Interviewer: The target is the nicotinamide-nucleotide amidohydrolase PncC from Verrucomicrobiota: MLELKDLMLGDPPLTLAVAESVTCGRVQARIGAVRGASTFFLGGIVAYALEAKARHLGVDPDEARQANGVSQSIAEQMALGACSLFDARVGLATTGYAEPSPEHRVITPFAWWAIARRIDETRAEVTSGMIECPGAHRTAAQEAISLATVNALIRFLRRVRA

The starting design is a 74-residue minibinder: GLEEKRKELEEELEKIRKLAKKNGYSEEAYDKIEKVLKELSEKFPEFVIVYSIFKAKSSDGKMRNRMDLFIAPQ

Backbone model:
């Protein structure tokens, strides 16, 4: 966590916004716990409902409905949407399941994370990955997903600053 | 105790990291790893196993799959 501020405030300095679903504010809370986070962290949103993803983050509503708000593409759209909503250079997003859901054929808690970095007015770099938490109870899954998501951001930033 | 169990689990995860690296994170290796991680989660319910796959640049400049694998509190 100490490294995050240094990575964000390199040359050029970057700004960060967060869009969460499954983690329900836990990623934002981890970012906000960094001393001096206000120098790079612009804010975030918890977009739990499908309509909230579409309305506030520009996620395609038909795609969200089809995927129940959980897919690689939805996470990537949420990350891009966070950039737009907060005018941030870097957007970080999560969407997934904190518990098994037989209805959606989910046995293991999992989530997609996605990171978008605006390069200029028309281009963005987008990357994503999936996190699985076999055997985790709901709250433990939310916390583990949040930690892994911040770790993914740090790895991404190390690559950017390399 | 709990510390002994954590150390034992970490040793098992290190074996998995080495296996995944050796096999270049192929889809077949990924399926086997997922099965082993489910079994480990049942053997060590005191912990959460967190695992994800991402792409990273190798020493030869090519992007390849990598795995983040660690223990978190239950």
């Amino acid at each position: 966590m100490l490294e995050l501020k240094d990575l964000m405030l390199g040359d050029p300095p970057l700004t960060l916004a967060v869009a969460e679903s499954v983690t329900c504010g836990r990623v934002q809370a981890r970012i906000g716990a960094v001393r001096g986070a206000s120098t790079f962290f612009l804010g975030g949103i918890v977009a739990y409902a499908l309509e909230a993803k579409a309305r506030h983050l520009g996620v395609d509503p038909d795609e969200a409905r089809q995927a129940n708000g959980v897919s690689q593409s939805i996470a990537e759209q949420m990350a891009l949407g966070a950039c737009s909503l907060f005018d941030a250079r870097v957007g970080l997003a999560t969407t997934g399941y904190a518990e098994p859901s037989p209805e959606h054929r989910v046995i293991t808690p999992f989530a997609w994370w996605a990171i978008a970095r605006r390069i200029d007015e028309t281009r963005a770099e987008v990357t994503s990955g999936m996190i699985e938490c076999p055997g985790a109870h709901r709250t433990a899954a939310q916390e583990a997903i949040s930690l892994a998501t911040v770790n993914a951001l740090i790895r991404f930033l190390r690559r950017v600053r390399a | 105790g709990l510390e002994e169990k954590r150390k034992e689990l970490e040793e098992e995860l290190e074996k998995i990291r080495k296996l995944a690296k050796k096999n270049g994170y192929s889809e077949e290796a990924y399926d086997k790893i997922e099965k082993v991680l489910k079994e480990l989660s049942e053997k060590f319910p005191e912990f959460v196993i967190v695992y994800s796959i991402f792409k990273a640049k190798s020493s030869d400049g090519k992007m390849r799959n990598r795995m983040d694998l660690f223990i978190a509190p239950q």

Where do the two meet?

Designer: Every structure and binding effect here is computed, and none is measured. The binder's first strand pairs with the target's backbone at M130 and E132. Nearby lie the target's W113, its loop from C133 to H137, and a helical surface bearing A148, A152 and R155. The starting design is our first reference.

Interviewer: Would S41V, I49K and D68E together hurt how this binder sticks?

Designer: Binder S41 rests against target P134, I49 grazes target E132 through P134, and D68 forms a salt bridge with target R155. Yes, the set is predicted to hurt badly. No reliable bound arrangement emerges, so the contacts cannot show which replacement is responsible.

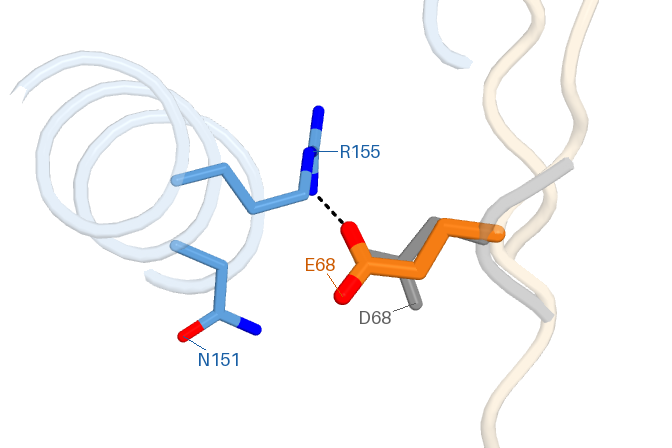
Binder D68E near target N151 and R155, with the old side chain gray, the new one orange and target residues blue. Throughout, dashed lines are the polar contacts of just the one model drawn; the discussion ignores those that don't recur across predictions.

Interviewer: Does the Y51M mutant hold on more tightly?

Designer: Y51, in the binder's first strand, lies against target E132, and their backbones hydrogen-bond. Seemingly yes: predicted binding improves, and this becomes the reference. Methionine keeps both interactions, while binder P73 gains contact with target L147 and binder S52 eases off target I131. A flexible side chain may settle more easily here, though the contacts give no clear explanation.

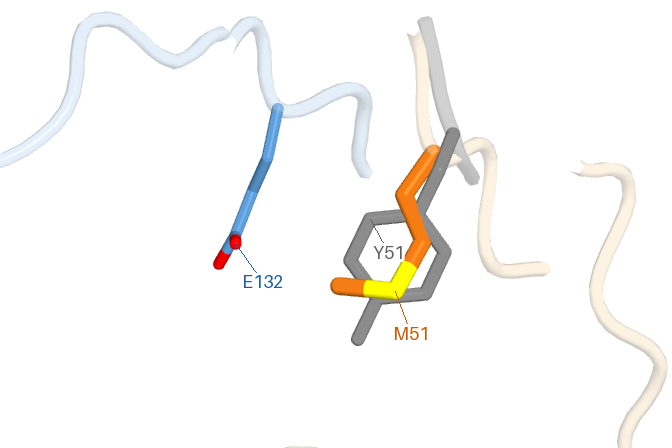
Binder Y51M beside target E132.

Interviewer: Rate F54L: helps, hurts, or neutral?

Designer: F54, further along that strand, leans on target W113 and R155. Hurts, by the prediction. Leucine keeps W113 but loses R155, and binder R66 ends up near that like charge. A new backbone bond from binder K55 to target S128 does not compensate. The flat aromatic ring probably supports the arginine better than a branched side chain does.

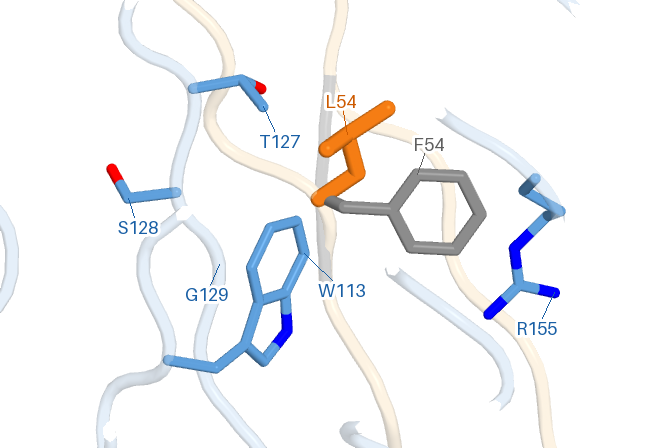
Binder F54L with target W113, T127, S128, G129 and R155.

Interviewer: Would combining L37F, I53L and F54M hurt binding?

Designer: L37, in the binder's second helix, touches target P134, I53 pairs with the backbone of target M130, and F54 meets target W113 and R155. Yes, a large loss is predicted. Positions 37 and 53 keep those contacts, while methionine touches target W113 and T127 but abandons R155. That echoes F54L, although the blame cannot be assigned to one replacement.

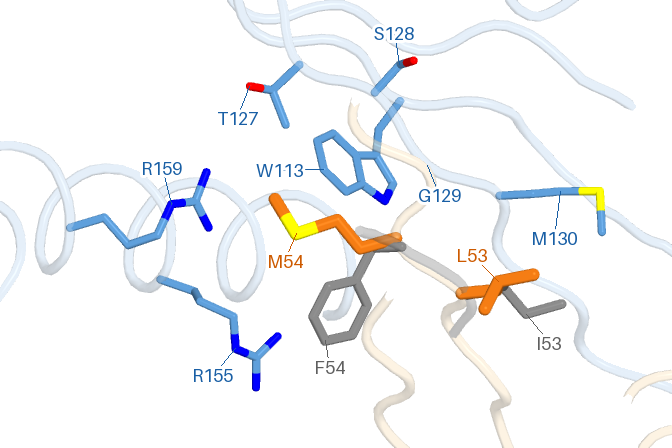
Binder F54M and I53L amid target residues including W113, T127, M130 and R155.

Interviewer: Does K38E tighten the hold?

Designer: K38, also in the second helix, only brushes target I107 and P134. Seemingly not; the modelled grip stays similar. Glutamate hydrogen-bonds to target T108, while binder P73 loses target L147, so small changes may cancel. The Y51M mutant remains the reference.

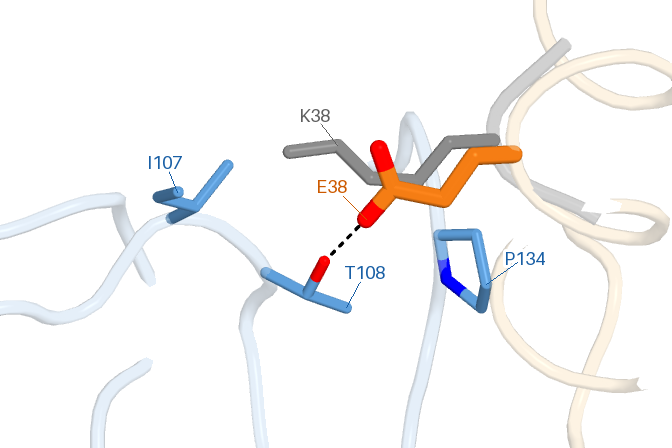
Binder K38E near target I107, T108 and P134.

Interviewer: How would you rate M51F?

Designer: Binder M51 has both a backbone bond and packing with target E132. Neutral, in the prediction, so methionine stays. Phenylalanine preserves both, and binder Q74 engages target G135 and H137 as P73 leaves target L147. Since a ring is tolerated, tyrosine's disadvantage may lie in its hydroxyl.

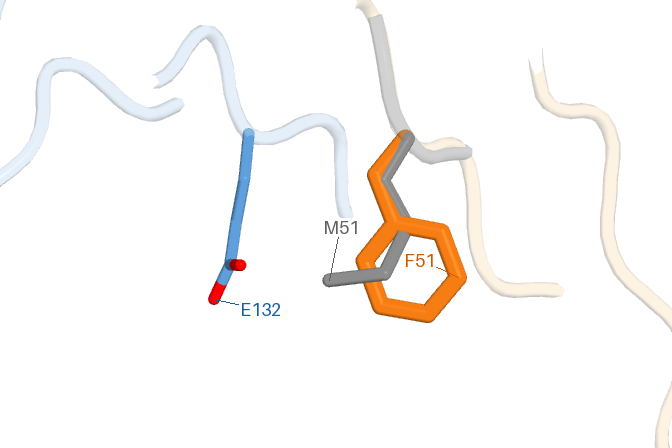
Binder M51F beside target E132.

Interviewer: Would V48Y hurt how the binder sticks?

Designer: In the reference, V48 on the first strand lightly touches target A136, A140 and A144. Yes, it's predicted to hurt severely. The mutant has no dependable docked structure to inspect. My inference is that these alanines lie too close to the binder to leave room for tyrosine.

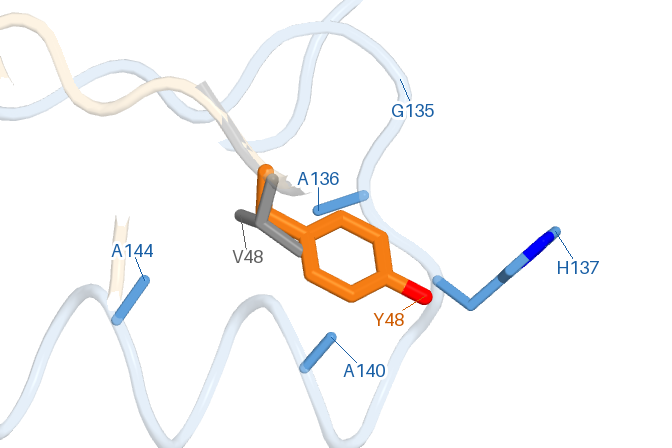
Binder V48Y with target G135, A136, H137, A140 and A144.

Interviewer: Does the S52M mutant grip more tightly?

Designer: S52, on the pairing strand, makes only glancing contact with target M130, I131 and R155. Seemingly not; its computed grip loosens. Methionine reaches target A148 and A152, but binder F54 loses target W113. Hydrophobic bulk here may disturb the neighbouring fit more than it contributes.

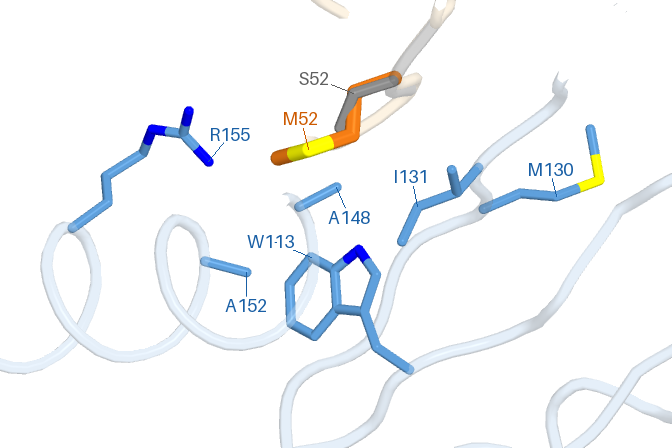
Binder S52M among target W113, M130, I131, A148, A152 and R155.

Interviewer: Rate L37K: helps, hurts, or neutral?

Designer: Binder L37 sits against target P134. Hurts, according to the prediction. Lysine still touches the proline and adds a salt bridge to target E132, while binder E34 loses its packing there and other contacts shift. Leucine probably suits the nonpolar proline ring better, and partly shielding a charge from water may cost more than the bridge repays.

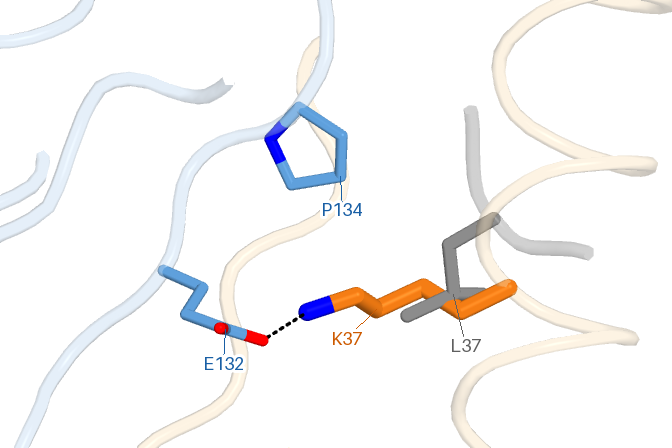
Binder L37K near target E132 and P134.

Interviewer: Would I53K hurt binding?

Designer: Binder I53 meets target M130 through a backbone hydrogen bond. No, it should help, actually: the predicted gain is large, and this mutant becomes the reference, carrying Y51M too. Lysine keeps the bond, lays its hydrocarbon stem against M130 and forms a salt bridge with target E132. Binder Q74 also engages target G135 and H137, though F54 loses target W113 and P73 loses target L147. Lysine likely suits this spot because it serves a nonpolar and an acidic neighbour at once.

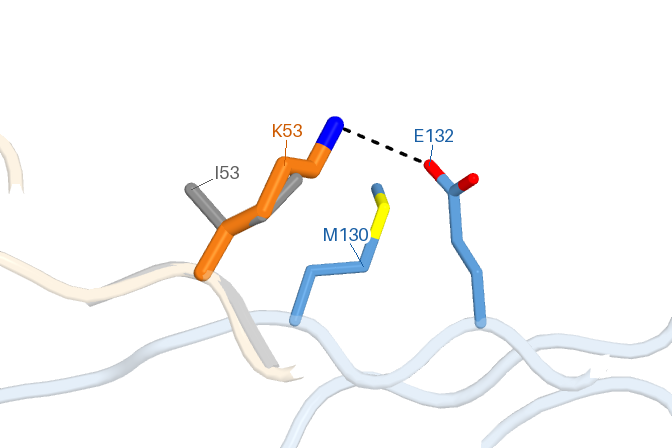
Binder I53K beside target M130 and E132.

Interviewer: Does a mutant with E42K, S52E and D68E hold on more tightly?

Designer: E42, in the binder's second helix, has no lasting target contact. S52 skims target M130 and I131, and D68, in the second strand, bridges to target R155. Seemingly yes; predicted binding improves, and all three enter the reference. E52 hydrogen-bonds to target W113 and takes over the salt bridge to R155, which E68 now hardly reaches. K42 stays unengaged. Polar pairing at 52 is a plausible cause, but it is not isolated.

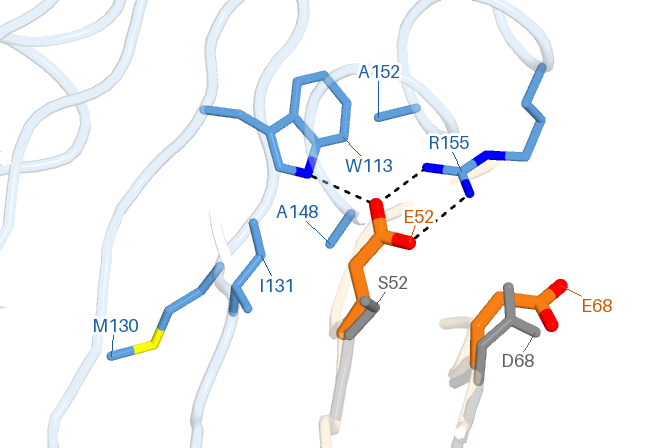
Binder S52E and D68E with target residues including W113, I131 and R155.

Interviewer: What is your rating for E68T?

Designer: Binder E68 just grazes target R155. Neutral, as computed, so the reference stands. Threonine's contact is equally faint. With binder E52 already pairing with that arginine, a second acid is probably dispensable.

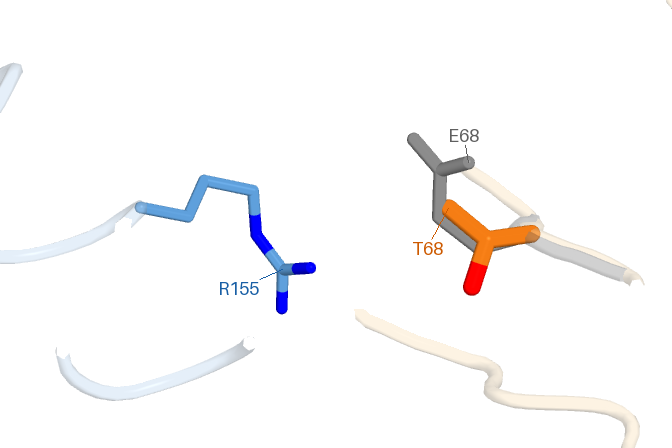
Binder E68T near target R155.

Interviewer: Would F70S weaken the attachment?

Designer: F70, on the binder's second strand, rests on target A148. No, likely no real effect on predicted binding, and F70 stays. Serine makes no persistent contact, while binder V48 picks up target C133. Either the ring contributes little or that adjustment offsets its loss.

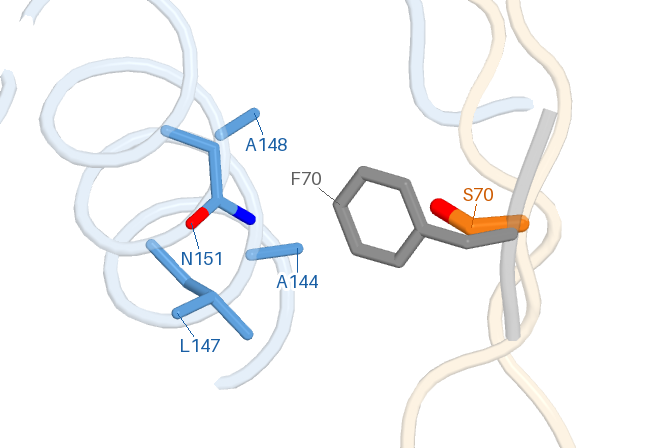
Binder F70S with target A144, L147, A148 and N151.

Interviewer: Do K38M, F54I and Q74L together strengthen the hold?

Designer: Binder K38 brushes target I107 and P134, and F54 presses on target R155. Q74, at the chain's end, lies against target H137 and hydrogen-bonds to the backbones of G135 and H137. Seemingly not; the modelled grip loosens sharply. Methionine gains target P134 and G135, but isoleucine scarcely reaches R155 and leucine loses the terminal contacts. Binder S41 and V48 also lose their packing on the target loop. Weakening both ends of the interface could explain the result, though the individual shares are unknown.

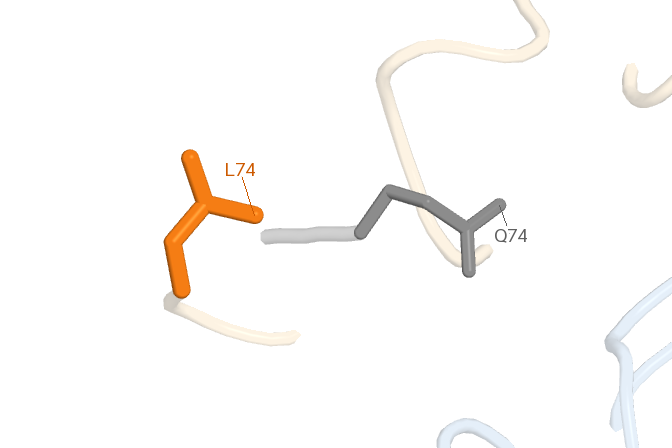
Binder Q74L, with the old binder laid onto the new pose and no target residue close enough to draw.

Interviewer: Rate E34D: helps, hurts, or neutral?

Designer: E34, in the binder's second helix, touches target E132 despite their shared negative charge. Neutral is the prediction. The shorter aspartate gives up that packing but keeps the like charge nearby, and binder K53 loses its packing on target M130. Any repulsion presumably persists.

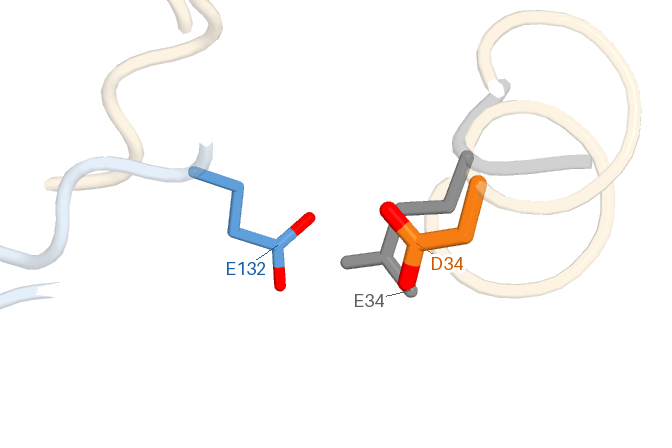
Binder E34D beside target E132.

Interviewer: Would E34S hurt how it sticks?

Designer: The reference still has E34 against target E132. No, little change is expected, and the replacement is not kept. Serine removes the like charge and hydrogen-bonds to E132. That looks attractive, but the result suggests the repulsion costs little, perhaps because water screens it.

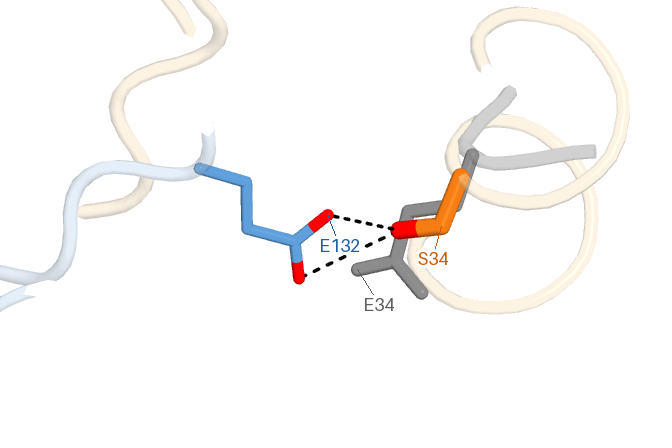
Binder E34S beside target E132.

Interviewer: Does the mutant with G24N, E34R and E52F hold on more tightly?

Designer: G24 sits in a binder loop without a steady partner, E34 adjoins target E132, and E52 bonds to target W113 and R155. Seemingly not; its predicted grip loosens. N24 remains unengaged, and R34 forms a salt bridge with E132. F52 nestles against target W113, I131 and A152, but both of glutamate's polar links disappear, and new contacts from binder K53 and F54 to W113 do not rescue the mutant. Together with S52M, this suggests that hydrophobic bulk suits position 52 poorly, although the other replacements may contribute.

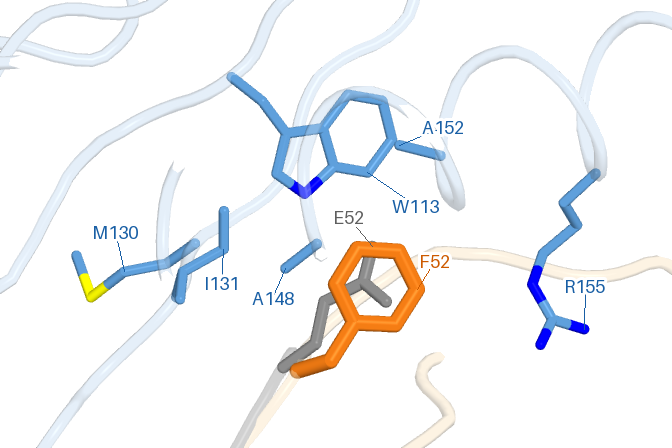
Binder E52F among target W113, M130, I131, A148, A152 and R155.

Interviewer: Which design ranks best overall?

Designer: The one carrying E42K, Y51M, S52E, I53K and D68E. It is predicted to bind far better than the start, with a confidently modelled interface. Its sequence is: GLEEKRKELEEELEKIRKLAKKNGYSEEAYDKIEKVLKELSKKFPEFVIVMEKFKAKSSDGKMRNRMELFIAPQ

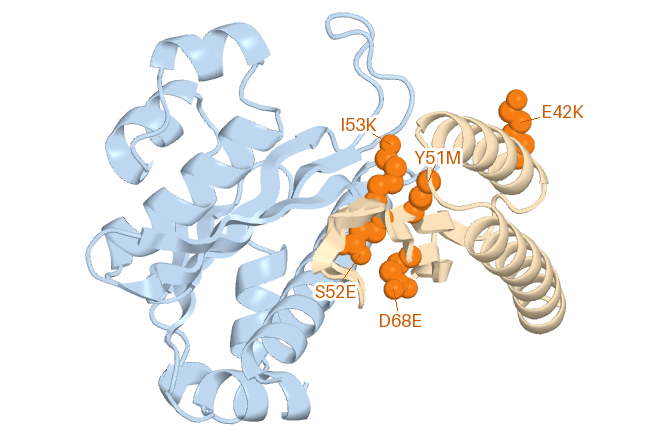
The whole final complex, with the target pale blue, the binder pale orange and side chains that differ from the start as orange spheres.

Interviewer: What does this target want from a binder?

Designer: The predictions favor a strand paired with the backbone of target M130 and E132, with side chains matched to their neighbours. The clearest preference is lysine at binder position 53, reaching both of those residues. Position 51 does well with methionine or phenylalanine, and 54 with phenylalanine against target R155. Glutamate at 52 appears to suit target W113 and R155, though that evidence comes from combined replacements.

Along the target loop, the predictions favor a compact valine at binder position 48 and leucine at 37. Keeping S41 and Q74 is prudent, but neither is tested alone. Positions 34, 38, 68 and 70 tolerate the single replacements tried. They argue against a large ring at 48, hydrophobic bulk at 52, lysine at 37 and loss of the ring at 54. An added salt bridge is not enough in itself: lysine reaches target E132 from either 37 or 53, with opposite effects on predicted binding.